# Variants of an antibody Fv against antibiotic biosynthesis monooxygenase

The target is antibiotic biosynthesis monooxygenase from Desulfovibrionaceae: MIIVNATMQAATGKEKELEEILLELVKGTATEEGAVEYRLHKFADATGKYRFYEKFKDQKAFDFHCETDHFKTLFSKLGPLLAEEAVLDKLELIDSIPESK

The starting Fv, with heavy (H:) and light (L:) chains each numbered sequentially: VH: QVQLVQSGAEVKKPGASVKVSCKASGYTFYFHYMHWVRQAPGQGLEWMGRILPAFGSTKYAPRLQDRVTMTRDTSTSTVYMELSSLRSEDTAVYYCARERYYGGPEYWGQGTTVTVSS VL: DVVMTQSPLSLPVTLGQPASISCKSSQSLVDKEGAIFLHWFQQRPGQSPRRLIYKGSNRSSGVPDRFSGSGSGTDFTLKISRVEAEDVGVYYCMQDRQSPDTFGQGTRLEIK

Folding the sequences together gives this model.
Amino acid sequence: MIIVNATMQAATGKEKELEEILLELVKGTATEEGAVEYRLHKFADATGKYRFYEKFKDQKAFDFHCETDHFKTLFSKLGPLLAEEAVLDKLELIDSIPESK
Amino acid sequence: QVQLVQSGAEVKKPGASVKVSCKASGYTFYFHYMHWVRQAPGQGLEWMGRILPAFGSTKYAPRLQDRVTMTRDTSTSTVYMELSSLRSEDTAVYYCARERYYGGPEYWGQGTTVTVSS
Amino acid sequence: DVVMTQSPLSLPVTLGQPASISCKSSQSLVDKEGAIFLHWFQQRPGQSPRRLIYKGSNRSSGVPDRFSGSGSGTDFTLKISRVEAEDVGVYYCMQDRQSPDTFGQGTRLEIK
């Protein structure tokens, strides 16, 4: 299991355009068999700040994700839209509540 | 400011191995591909492979895949390229280069000269 | 492997005149989303390469606007509208649509 938080801050005036690109990334990633979760969040108390919570089955699934046309195309558009470089945090699951009952 | 600083020149015998380092600074090391590209004397550029430092993901040129290994040390923001079973035709300048947002290698190191001679 | 063919391989140019370099690929470098996976590099004498143009037509930061890239499919062109003395060097196209990434042979630009 590969688990990543990706955090992005929009450049001033680019908030809507960034959000549109990130929403398209969700749609493209939904087509990938190896993508377990791909959740886009907007920070409740910060303008233009977004976070993906991402889970992939394994390293092969993550490598595949990075090589898809939809990821390459949409990710290549992010640079001009960001106030700073995206922050990635690689995570390890320690514990969780049951997902379903 | 993005900087890629490579290790110094190497002289090797045929059959030996070489390990070249590339230390990155001035950016988030994690998510951007690091490429290795070499250039034999008087020749063009040859892509050797790339590594994604955050996850250690690699892709190698098929012609070199049995002799090349790319690794990273995230604690020192350094990537490594090791080429084994050296031959005289491996004499070249070896470059690391960082790719940003799938735009191809954008920032290049200063190059490392590797000379393979008997 | 995708074969990248540059022409001309040697390009002597009079200072102040335009220059044009062709790059042809053995396969399309445009995906179904319309993105272009063709990039241009300059290597001045004794220096590391630097990226000039990425994704077919986008200039890298700090690259003068006299440099432009165009083309699609398998045919791409780098143009210099007015050659300056500092433009001497070797120019390479590169594709990253299909692994392995591949470079053209290089075009040596010299001032006449």

All structures here are computer models, and all effects on binding are predicted from them rather than measured.

## CDR-H1, CDR-H2 and CDR-L1

Problem: Trial 1 makes H:F55W in the starting Fv, the first working design. Is binding at risk?

Solution: Yes, it is predicted to worsen greatly. In CDR-H2, H:Phe55 rests against the target's Ile2, Val4, Phe62 and Lys90. With tryptophan, the complex cannot be modelled reliably, so crowding by the larger ring is only a plausible explanation. The edit is dropped.

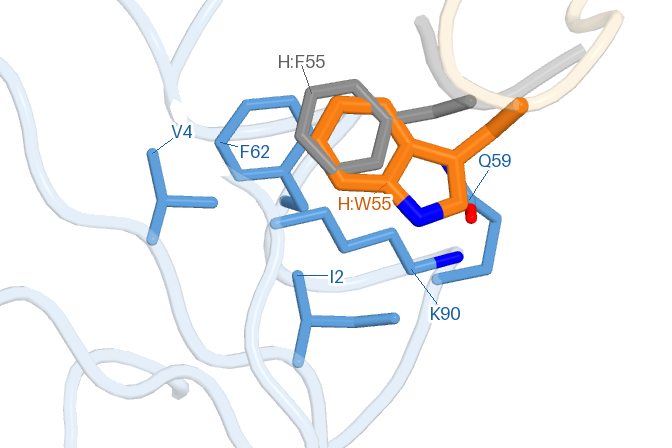
H:F55W, with the old side chain gray, the new one orange, and target Ile2, Val4, Gln59, Phe62 and Lys90 blue. Each close-up shows one of several predicted models, with close polar atoms joined by dashes; the description keeps to bonds found in a majority of the models.

Problem: What is the net effect of L:K32N in trial 2?

Solution: Essentially none is predicted. Neither lysine nor asparagine holds a lasting contact at this CDR-L1 position. New packing elsewhere, of H:His32 with target Glu85 and L:Lys55 with target Ser76, brings no evident benefit. The working design keeps lysine.

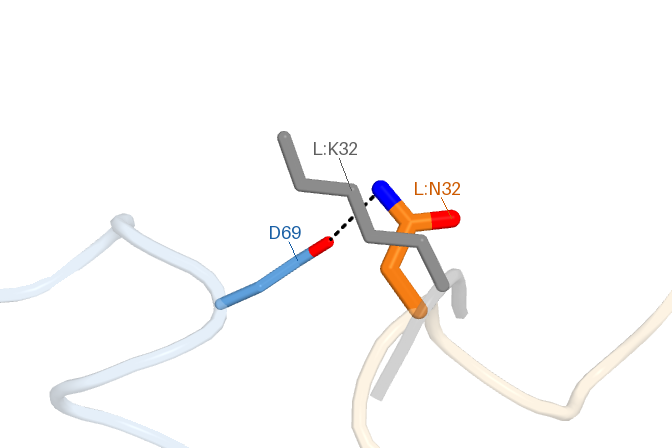
L:K32N, shown with target Asp69.

Problem: Hypothetically, would H:F31L with H:S57G, trial 3, leave the Fv worse at binding the target, or better?

Solution: Far worse, by prediction. H:Phe31 in CDR-H1 sits among target Phe71, Phe75 and Leu88, while H:Ser57 in CDR-H2 hydrogen-bonds to target Gln59 and Asp63. Leucine offers less nonpolar surface and glycine has no hydroxyl, so either could be costly, but the variant's placement is too uncertain to trace contacts. Neither edit is kept.

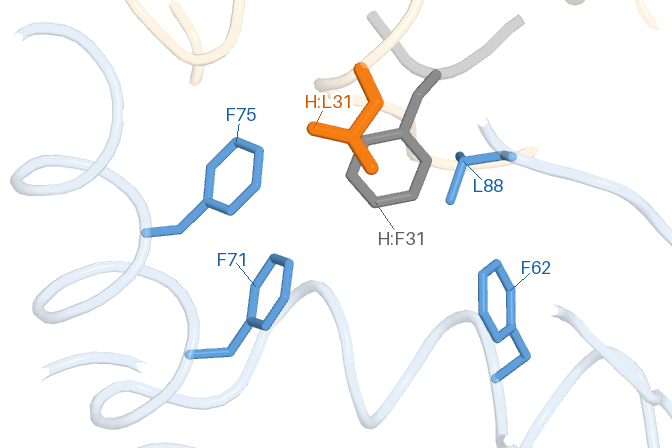
H:F31L, shown with target Phe62, Phe71, Phe75 and Leu88.

Problem: Is it true that L:F37W, trial 4, would impair recognition of the target?

Solution: No, predicted recognition improves greatly. Both rings at this CDR-L1 position lie against target Lys72, and the broader indole may cover the lysine's long side chain better. Heavy-chain contacts also appear: H:Tyr30 meets target Val87, H:Tyr101 meets target Leu78, and H:Lys59 forms a salt bridge with target Glu67. The whole Fv may therefore sit more snugly. L:F37W joins the working design.

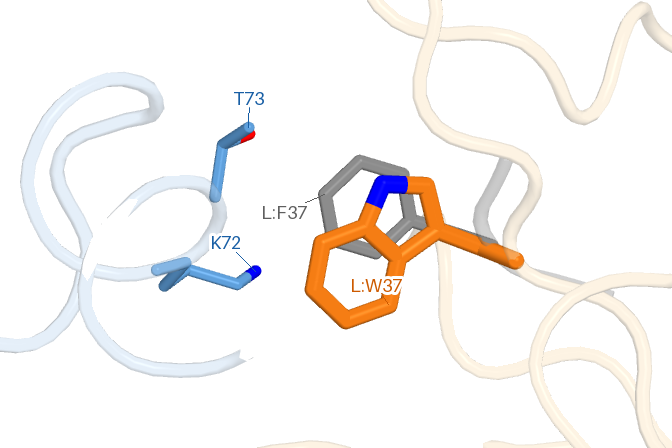
L:F37W, shown with target Lys72 and Thr73.

Problem: True or false: with H:A54W and H:K59R, trial 5 binds less tightly than the working design.

Solution: True, weaker binding is predicted for these CDR-H2 edits. H:Trp54 keeps alanine's backbone hydrogen bond to target Lys90 and adds packing there. H:Arg59 still touches target Glu67 but lacks lysine's salt bridge, and H:Tyr101 loses target Leu78 and Leu82. These losses may outweigh the gains, which include a hydrogen bond from L:Lys55 to target Ser76. Both edits are dropped.

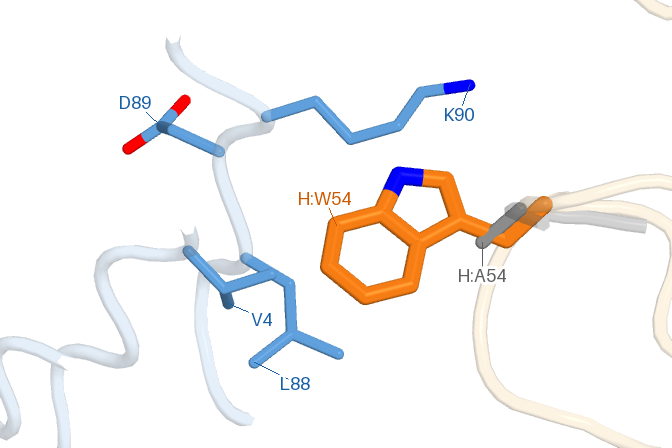
H:A54W, shown with target Val4, Leu88, Asp89 and Lys90.

## CDR-H3 and CDR-L3

Problem: With H:G103L in trial 6, is binding tightened or loosened?

Solution: Tightened, according to the prediction. Glycine at this CDR-H3 position makes no consistent contact, whereas leucine reaches target Ser76, probably covering more of the helix surface. The edit is carried forward.

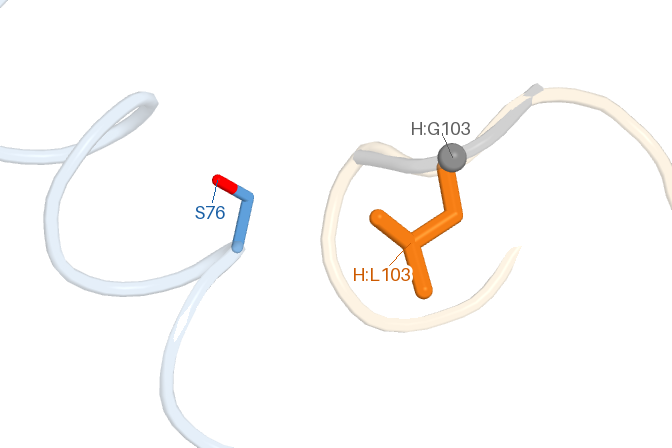
H:G103L, shown with target Ser76.

Problem: Is H:Y101F, trial 7, a cause for worry?

Solution: No, predicted binding stays about level. Phenylalanine preserves this CDR-H3 ring's packing against target Phe75, Leu78, Gly79 and Leu82. Tyrosine's hydrogen bond to the backbone of target Ala86 disappears, as does the contact of H:Phe55 with target Ile2, suggesting that neither matters much. The working design retains tyrosine.

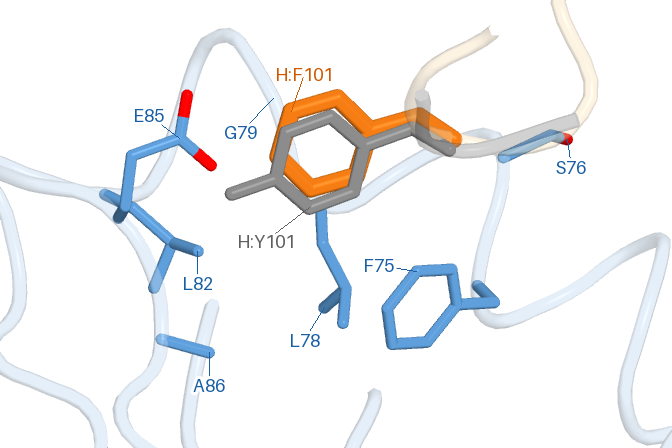
H:Y101F, with target residues including Phe75, Leu78, Gly79, Leu82 and Ala86.

Problem: On balance, what does H:Y101V do to binding in trial 8?

Solution: It brings a large predicted loss. Valine keeps only target Phe75, giving up Leu78, Gly79, Leu82 and the bond to Ala86. Since phenylalanine also lacks that bond and is tolerated, the ring's reach across this nonpolar patch seems to be what counts. Tyrosine stays.

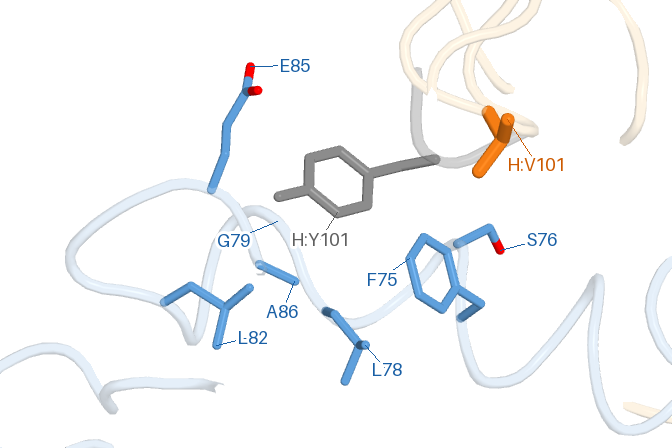
H:Y101V, with target residues including Phe75, Leu78, Gly79, Leu82 and Ala86.

Problem: Would L:D96I, trial 9, make a better or a worse binder?

Solution: A worse one, as modelled. H:Arg72 moves away from the like-charged target Lys90, and in CDR-L3 the aspartate's glancing contact with target Lys72 gives way to a backbone hydrogen bond from L:Ile96. L:Trp37 and L:Lys55 also gain contacts with target Thr73 and Ser76, respectively. These changes look favorable and do not explain the loss. The edit is dropped.

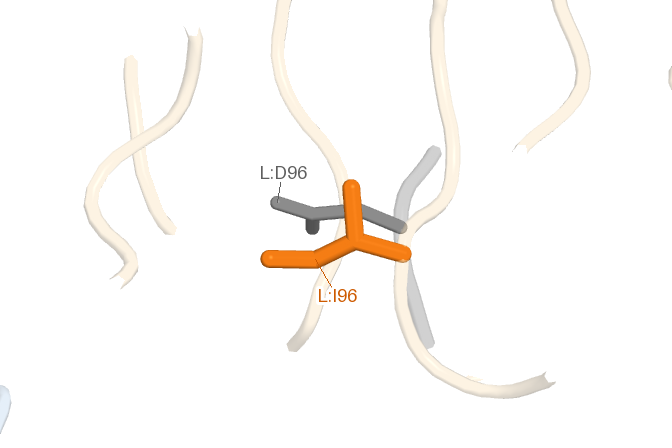
L:D96I, with no target residue near enough to be drawn.

## Around target Phe62, Glu67 and Asp69

Problem: Is it true that H:F55M with L:K32T, trial 10, would impair recognition?

Solution: No, recognition is predicted to improve. Flexible H:Met55 keeps target Val4, Phe62 and Lys90, though here it lacks phenylalanine's contacts with Ile2 and Leu88. Where L:Lys32 only grazes target Asp69, threonine hydrogen-bonds to it through backbone and side chain.

Elsewhere, H:Phe29 and H:Phe31 bond backbone to backbone with target Leu88 and Ala86, respectively, and H:Leu52 meets target Phe62, while H:Ser57 loses its hydrogen bonds. Either edit could drive the gain, and both enter the working design.

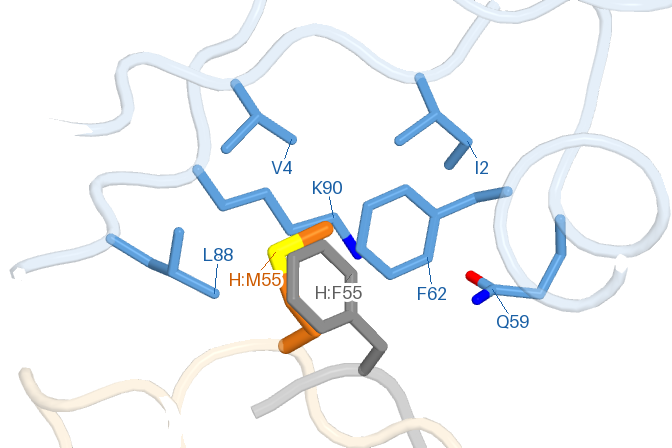
H:F55M, shown with target Ile2, Val4, Gln59, Phe62, Leu88 and Lys90.

Problem: True or false: L:R97H in trial 11 weakens binding.

Solution: False, computed binding is roughly equal. L:Arg97 in CDR-L3 forms a salt bridge with target Asp69, while histidine merely brushes target Lys72. The bridge apparently adds little, perhaps because water competes for both charges. Arginine stays.

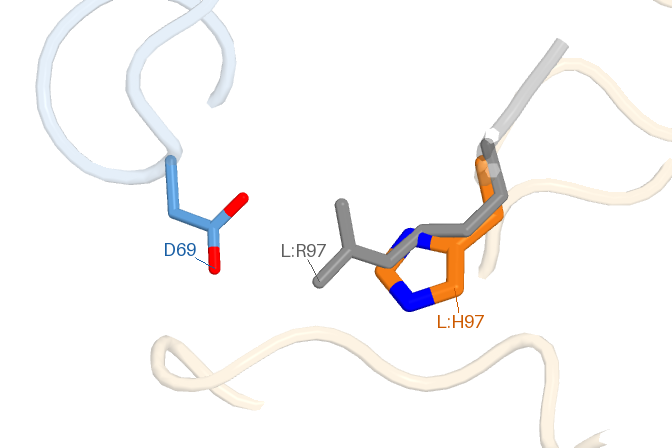
L:R97H, shown with target Asp69.

Problem: Do H:F29I and H:M55E together tighten or loosen binding in trial 12?

Solution: They loosen it greatly in the prediction. H:Ile29 in CDR-H1 loses phenylalanine's backbone bond to target Leu88 and only skims that stretch. H:Glu55 keeps target Phe62 and Lys90, adding a salt bridge to the latter and a hydrogen bond to Gln59, but loses Val4. A charge in this largely nonpolar spot, the broken backbone pairing, or both may be responsible. Neither edit is kept.

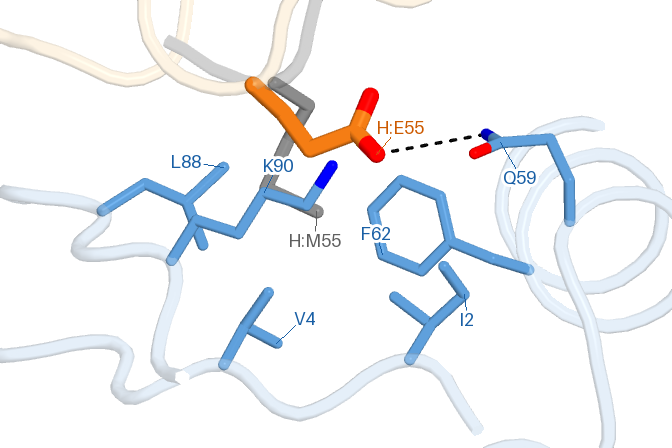
H:M55E, shown with target Ile2, Val4, Gln59, Phe62, Leu88 and Lys90.

Problem: Trial 13 combines H:K59R and H:Y102L. Is binding at risk?

Solution: Yes, it is predicted to worsen. H:Arg59 preserves the salt bridge with target Glu67 this time. H:Leu102 in CDR-H3 retains target Lys72 and Phe75 but loses tyrosine's packing with Phe71 and its hydrogen bond to the Cys66 backbone. CDR-H1 also sheds contacts, although H:Ser57 and H:Leu103 regain theirs. The missing tyrosine is a plausible cause, but H:K59R is never tested alone and may contribute. Both are dropped.

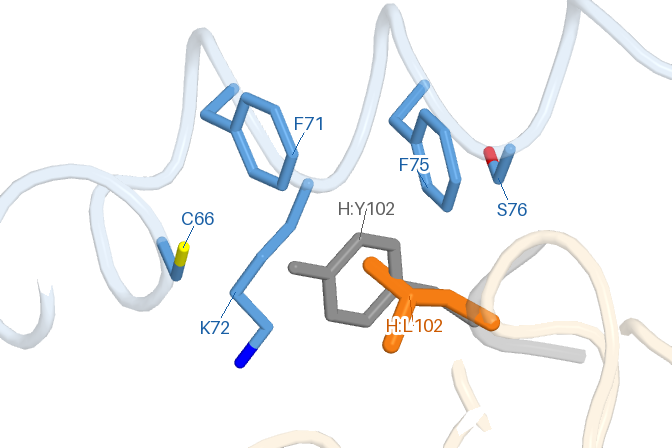
H:Y102L, shown with target Cys66, Phe71, Lys72, Phe75 and Ser76.

## Around target Asp89 and Thr73

Problem: What is the net effect of H:F29R with L:G56A in trial 14?

Solution: A gain in predicted binding. H:Arg29 keeps the backbone bond to target Leu88, lies along Val87 and forms a salt bridge with Asp89. H:Ser57 also recovers its bonds to target Gln59 and Asp63. In CDR-L2, neither L:Gly56 nor L:Ala56 steadily touches the target. The contacts point to arginine, though an indirect effect of alanine remains possible. Both edits are carried forward.

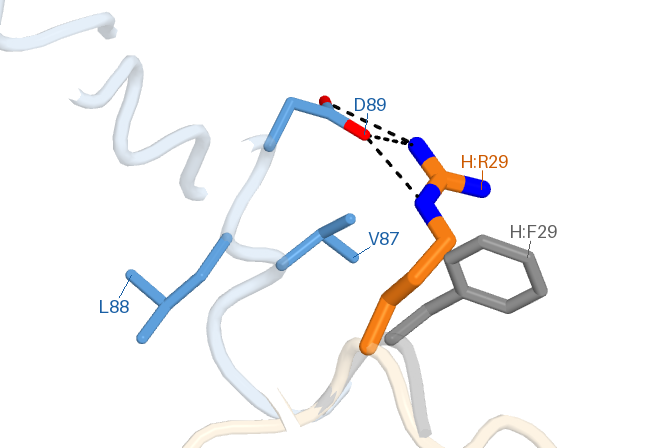
H:F29R, shown with target Val87, Leu88 and Asp89.

Problem: With L:E33S in trial 15, would the Fv hold the target more firmly or less?

Solution: Neither, by prediction. L:Glu33 in CDR-L1 rests against target Asp69 and Thr73, whereas the shorter serine hydrogen-bonds to Thr73. Target Glu85 gains hydrogen bonds from H:His32 and H:Tyr101 but loses its salt bridge with H:Arg98, and H:Phe31 and H:Met55 also give up contacts. The exchanges seem to cancel, and glutamate stays.

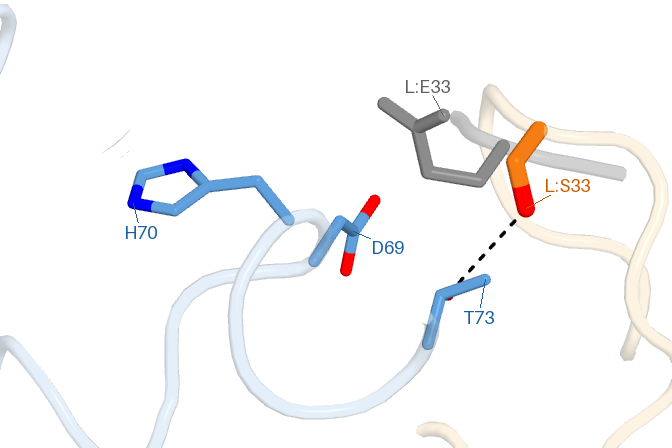
L:E33S, shown with target Asp69, His70 and Thr73.

## The whole interface

The best design carries H:F29R, H:F55M, H:G103L, L:K32T, L:F37W and L:G56A. Its interface is modelled with confidence, and it is predicted to bind far better than the start.

Its sequence: VH: QVQLVQSGAEVKKPGASVKVSCKASGYTRYFHYMHWVRQAPGQGLEWMGRILPAMGSTKYAPRLQDRVTMTRDTSTSTVYMELSSLRSEDTAVYYCARERYYLGPEYWGQGTTVTVSS VL: DVVMTQSPLSLPVTLGQPASISCKSSQSLVDTEGAIWLHWFQQRPGQSPRRLIYKASNRSSGVPDRFSGSGSGTDFTLKISRVEAEDVGVYYCMQDRQSPDTFGQGTRLEIK

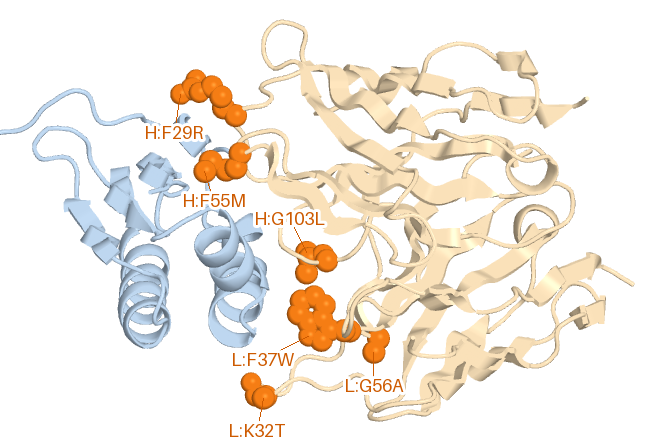
The final complex, with the target pale blue, the binder pale orange and side chains that differ from the start as orange spheres.

The predictions favor aromatic rings against the target's helical surface: H:Phe31 and H:Tyr102 by Phe71 and Phe75, tyrosine or phenylalanine at H:101 by Phe75 and Leu78, and L:Trp37 on Lys72. Leucine is preferred to glycine at H:103, although its contact with target Ser76 comes and goes.

They also favor flexible, nonpolar H:Met55 by target Val4 and Phe62, hydrogen-bonding L:Thr32 by target Asp69, and positive H:Arg29 by target Asp89, with CDR-H1 paired to the target's backbone. These preferences, like those at H:31 and H:102, rest on paired edits and are less certain.

The predictions argue against tryptophan at H:55, valine at H:101, isoleucine at L:96 and, more tentatively, glutamate at H:55. Overall, they favor preserving nonpolar packing and backbone pairing first, then adding polar contacts that leave both intact.